# A helical minibinder against a Clostridium perfringens XRE regulator

The starting design is a 92-residue minibinder that rests its second and third helices on an XRE family transcriptional regulator from Clostridium perfringens. Structures and binding effects here are model predictions, not experimental findings.

Target: MIMKINNKEYIDKVNELRMLRKRLKLSLKQVGENLNISRSALSQFEAFRATLSNENIKKYERLLEKIQTYR

Starting design: MVEKIKAVLEKVDETEKKEFKSLPTLMDTYSDLMDKAGVDDATVDDAAEKSVEMAARGESLPSIHKFLASFARKEISKALKKAEEAEAAANN

Folding the sequences together gives this model.
């Protein structure tokens, strides 16, 4: 498996998502249920060991934006 | 609740005997067990994050399995004790 760790914009995006998820106190399980992906897939994505589809990354962004705005 | 958690703990013992060939399956198997026992999400997430860190360091699947089994047994046992105390309190 080839990791996507050399793209600065990608790395910054993933780190921003992870940090915001934790700031909002959302579990990997909660996000995973909303995206219909496993806890392991999400944790590996956040650690740069696997990727999610572009569609799922956008869904993750929209989920966090919605929760952040509503709170 | 007590009987459900006891059954989950037995499943941990059974699962520890299994061989896993992929990290996602190994992680999700133990995460599901801890979820069924009522272990809080933050704790289950911690186990998942530590497993990924172990893999990043080059730890083998058997090594990560041993960690997860130990972690799950500990946390599920805590959940069982808490459930037993809750039943005792409810009985006055």

On binder helix 2, M27 lies against target S40, D28 hydrogen-bonds to S38 and S40, and D35 forms a salt bridge with R39. On helix 3, D41 and D45 meet the target's S27–K29 stretch, while V44, D45 and A48 gather around R39. Farther along, binder E49 pairs with target R21 and K22, and binder V52 rests on S43, Q44 and R49.

Each mutant is made from, and compared with, the current lead, initially this design. Edited positions are always the binder's.

## Around target R39 and Q44

Variant S31Q is predicted to be strongly affinity-lowering. S31, on helix 2, only grazes target R39, and with glutamine the model finds no reliable binding arrangement. The longer side chain may not fit beside the arginine.

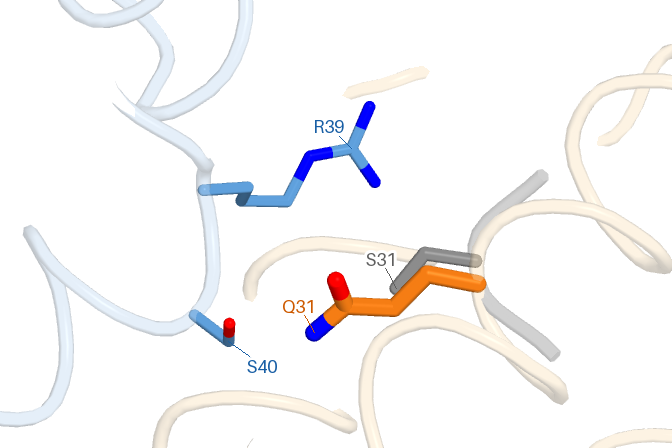
S31Q near target R39 and S40, with the old side chain gray, the new one orange and target residues blue. Only one of the repeated predictions is pictured each time, with dashes for its possible hydrogen bonds; a bond that most other predictions lack is treated as absent in the text.

The V44F mutant is expected to bind much worse. V44 sits against target R39 from helix 3, whereas the phenylalanine version has no dependable pose. An aromatic ring can stack on arginine, but this site seems to need something more compact.

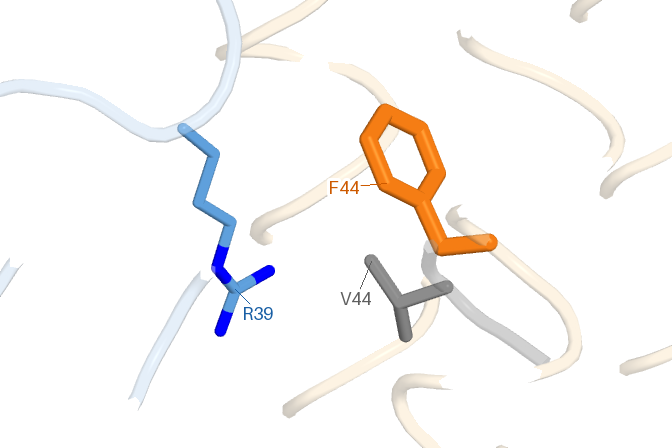
V44F beside target R39.

Against the current lead, L23Y is predicted to make a better binder. In the loop before helix 2, leucine hardly reaches target Q44, but tyrosine settles against it, plausibly because a flat, partly polar side chain suits the glutamine amide. Binder D41 gains a salt bridge to R39, and E49 no longer sits near the like charge of target E46, although D35 and V52 lose their packing on target K29 and R49, respectively. L23Y is carried forward.

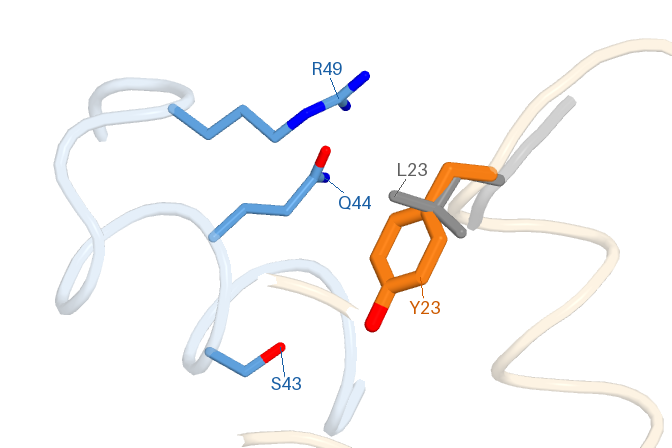
L23Y with target S43, Q44 and R49.

Variant D35S is modelled as sharply affinity-lowering. The helix 2 aspartate forms a salt bridge with target R39, and the serine mutant cannot be docked with confidence. A short, neutral side chain presumably cannot replace that charge pairing.

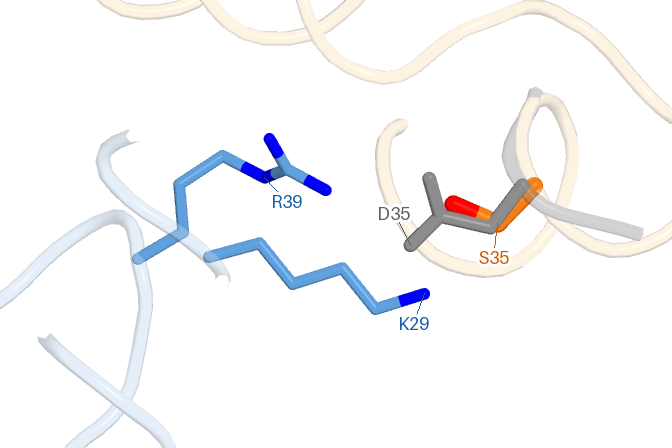
D35S with target K29 and R39.

The A48L mutant binds worse, by prediction. The helix 3 alanine now only brushes target L28, R39 and S43, while leucine presses on R39. Binder D32 gains a salt bridge to R39 and D35 packs against K29, but D45 loses its R39 bridge and V52 leaves target Q44 and A47. The added bulk appears to disturb the seating of helix 3.

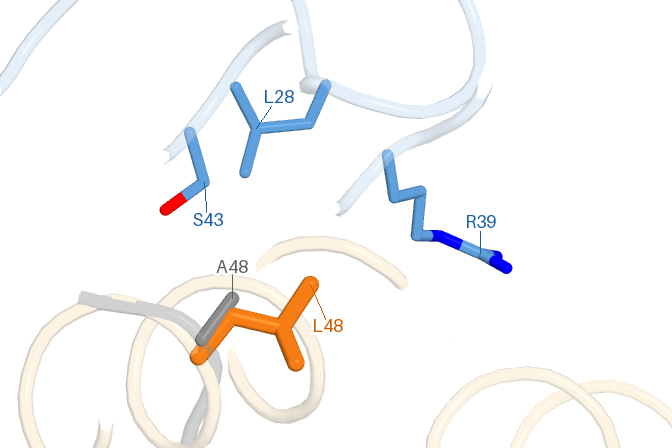
A48L among target L28, R39 and S43.

Compared with the current lead, S31A is expected to improve binding. Serine and alanine both lie against target R39 in this background. Binder E49 gains a salt bridge to target R18, while D41 loses its packing on K29. These shifts do not clearly explain the gain, but alanine stays small, favors a helix and avoids burying a hydroxyl. S31A joins L23Y in the lead.

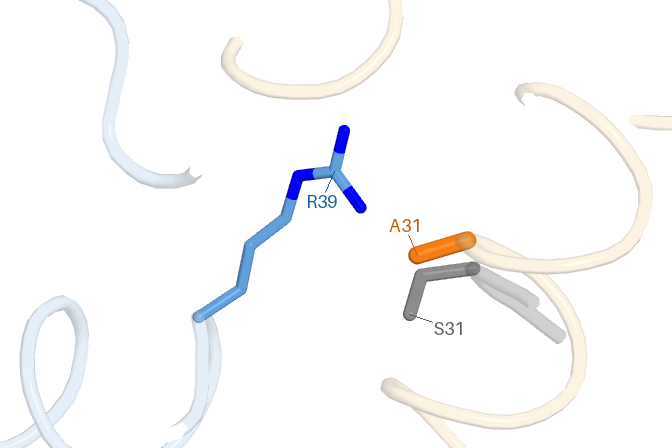
S31A beside target R39.

## The start of helix 2 and the face of helix 3

Variant P24G is computed to be affinity-enhancing. Proline makes only glancing contact with target S40 and Q44, whereas the glycine backbone hydrogen-bonds to S40. Binder D28 also packs against S40, though the E49 bridge to R18 disappears. Removing the ring probably lets the start of helix 2 approach more closely. The current lead becomes L23Y/P24G/S31A.

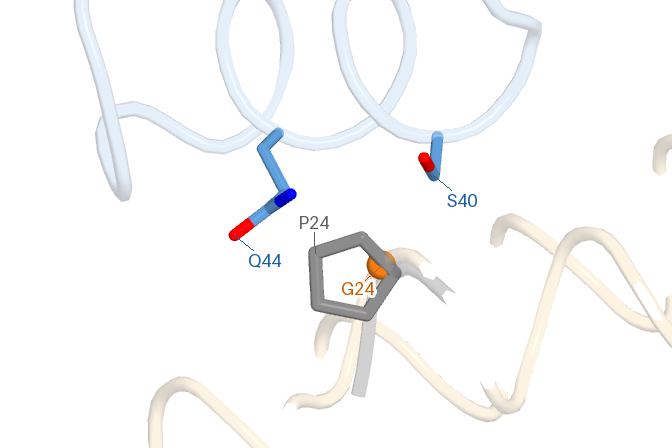
P24G with target S40 and Q44.

The A55H mutant is predicted to bind less well. On helix 3, alanine rests against target R49, but histidine only skims R49 and Q44. The neighboring binder residue A56 picks up contact with R49, suggesting that the larger side chain shifts the fit.

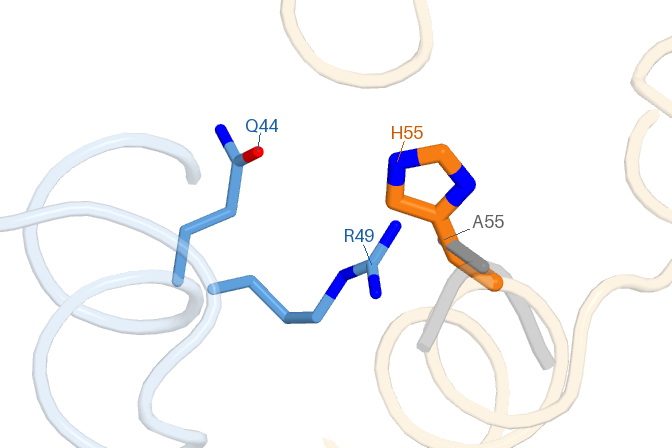
A55H with target Q44 and R49.

Tried on this newer lead, A48L is predicted to leave a poorer binder. Alanine's faint contacts with target L28 and S43 give way to leucine packing on L28 and R39, and the binder's A31 backbone hydrogen-bonds to R39. However, V44 comes off R39 and V52 off Q44. In both backgrounds, leucine seems to gain contact at the expense of other helix 3 residues.

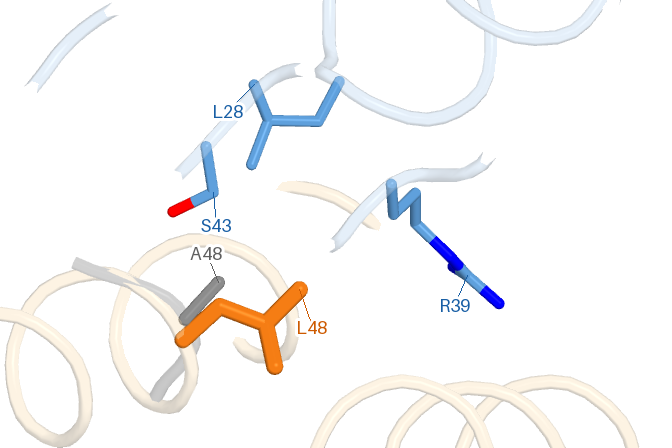
A48L with target L28, R39 and S43.

The reversion Y23L is modelled as strongly affinity-lowering. Tyrosine's packing on target Q44 dwindles to slight leucine contacts with Q44 and R49. Binder V52 moves from Q44 and A47 to R49, and A55 loses R49. The tyrosine therefore seems to help position helix 3 as well as making its own contact.

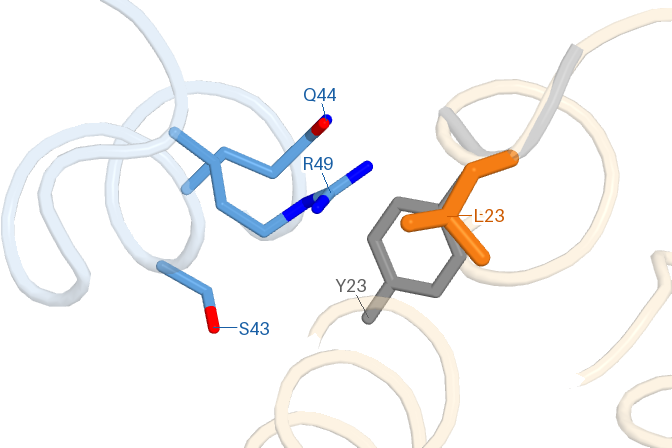
Y23L with target S43, Q44 and R49.

## Toward target S40, A47 and R49

The D28A mutant is expected to bind far more weakly. From helix 2, the aspartate hydrogen-bonds to target S38 and to both the side chain and backbone of S40. With alanine, no credible complex emerges. A methyl group cannot accept those bonds, which likely anchor the helix.

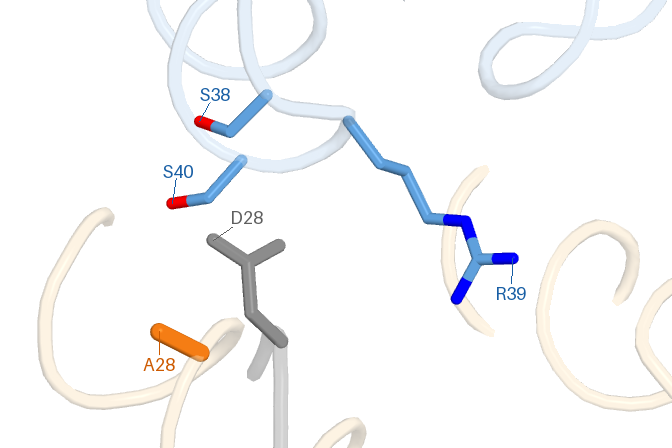
D28A with target S38, R39 and S40.

Against the current lead, E53V leaves predicted binding about the same. This helix 3 glutamate scarcely meets target A47, and valine makes no lasting contact, consistent with a position at the rim of the interface. The lead keeps E53.

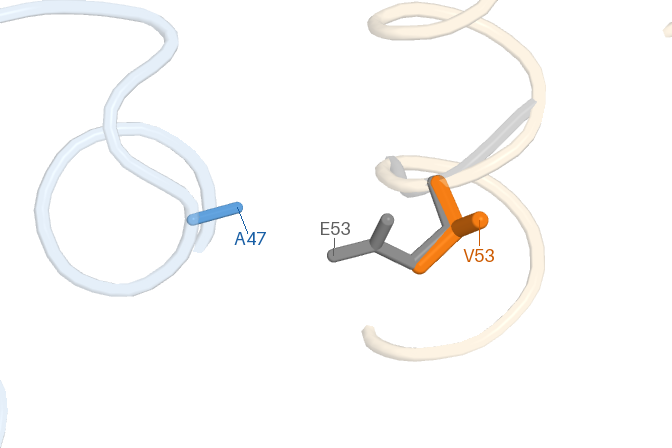
E53V near target A47.

Variant A55W is predicted to be affinity-lowering. Tryptophan lies against target R49, as alanine does, and binder A56 joins it there. The contacts alone do not explain the loss, but together with histidine, the result suggests that a bulky ring is a poor fit here.

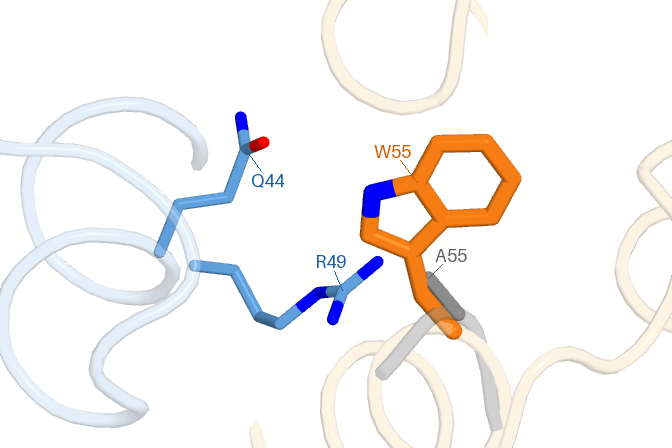
A55W with target Q44 and R49.

## The target's S27–K29 stretch and binder helix 1

The D45S mutant binds much worse in the model. In the current lead, this helix 3 aspartate bridges to target R21, packs on S27 and L28, and hydrogen-bonds to the L28 backbone. Serine keeps only the L28 contacts. Binder D41 loses its hydrogen bond to S27, D28 packs less against S40, and E49 nears target E46, while V52 gains contact with S43. The carboxylate appears to secure this whole side of the interface.

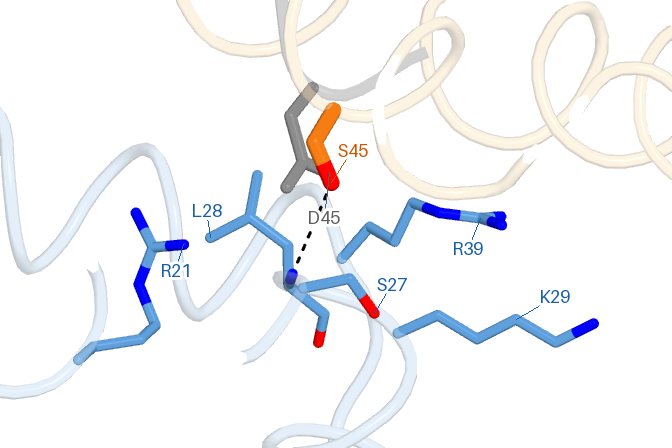
D45S with target R21, S27, L28, K29 and R39.

Relative to the current lead, K4Q is expected to leave binding essentially unchanged. Neither side chain makes sustained contact with the target from helix 1, so the lost charge probably matters little. The edit is not kept.

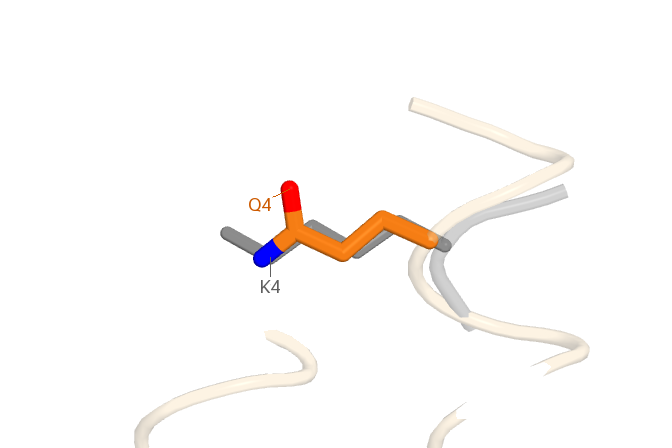
K4Q, with no target residue close enough to draw.

## The binder's flanks beside target R39 and S40

Variant V44L is computed to be affinity-lowering. Valine packs against target R39, whereas leucine, despite being longer, makes only marginal contact. As with phenylalanine, the larger side chain seems to match this surface less well than compact, branched valine.

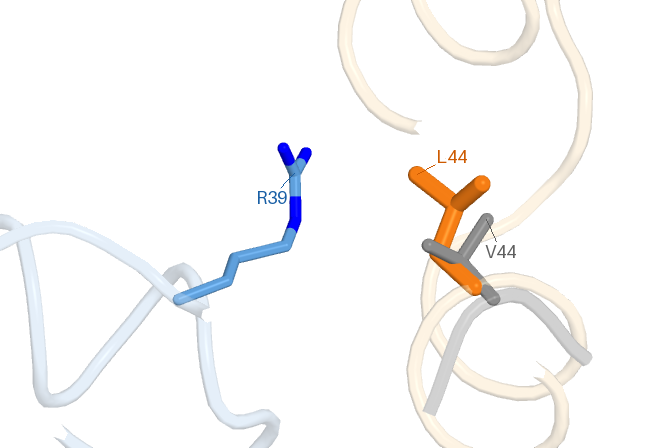
V44L beside target R39.

The G24T mutant is predicted to bind worse. Threonine makes a hydrogen bond to target Q44, but the glycine backbone's bond to S40 is gone, as is the packing of binder D28 on S40. Like proline, threonine may hold the start of helix 2 away from that serine.

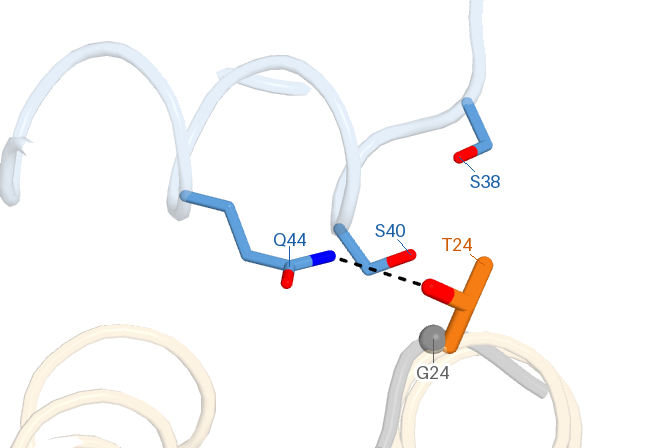
G24T with target S38, S40 and Q44.

## The final design and what the target favors

The best design is L23Y/P24G/S31A, which has a confidently modelled interface and is predicted to bind far better than the start.

Final design: MVEKIKAVLEKVDETEKKEFKSYGTLMDTYADLMDKAGVDDATVDDAAEKSVEMAARGESLPSIHKFLASFARKEISKALKKAEEAEAAANN

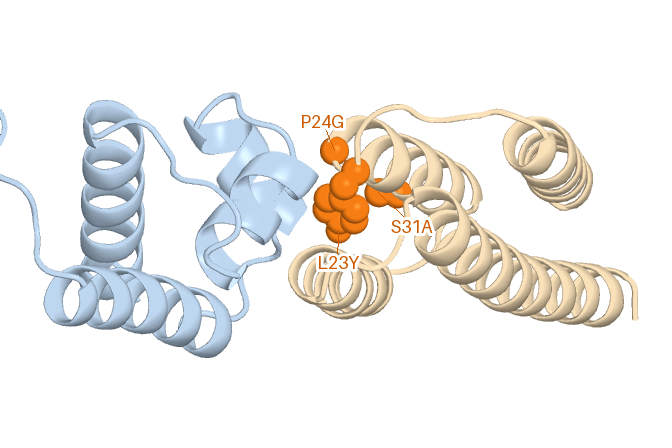
The final complex, with the target pale blue, the binder pale orange and side chains that differ from the start as orange spheres.

The predictions favor a binder that meets this basic, polar surface with well-placed aspartates. Binder D28 bonds to target S38 and S40, D35 pairs with K29 and R39, and D45 engages R21 and the L28 backbone. Replacing any of these with the small neutral residue tried is very costly in the model. Binder M27 on S40, D41 on S27, E49 on R21 and K22, and V52 on Q44 and A47 add support, though none is tested by an edit.

Around these anchors, the predictions favor tyrosine at binder position 23 to cover target Q44, glycine at 24 to bring the backbone to S40, and alanine at 31 and valine at 44 against R39. Alanine is also preferred at 48 and 55. Positions 4 and 53 tolerate the edits tried. The main things to avoid are removing the anchoring carboxylates or the tyrosine, and adding bulk at 24, 31, 44, 48 or 55, where even a new contact can come with weaker predicted binding.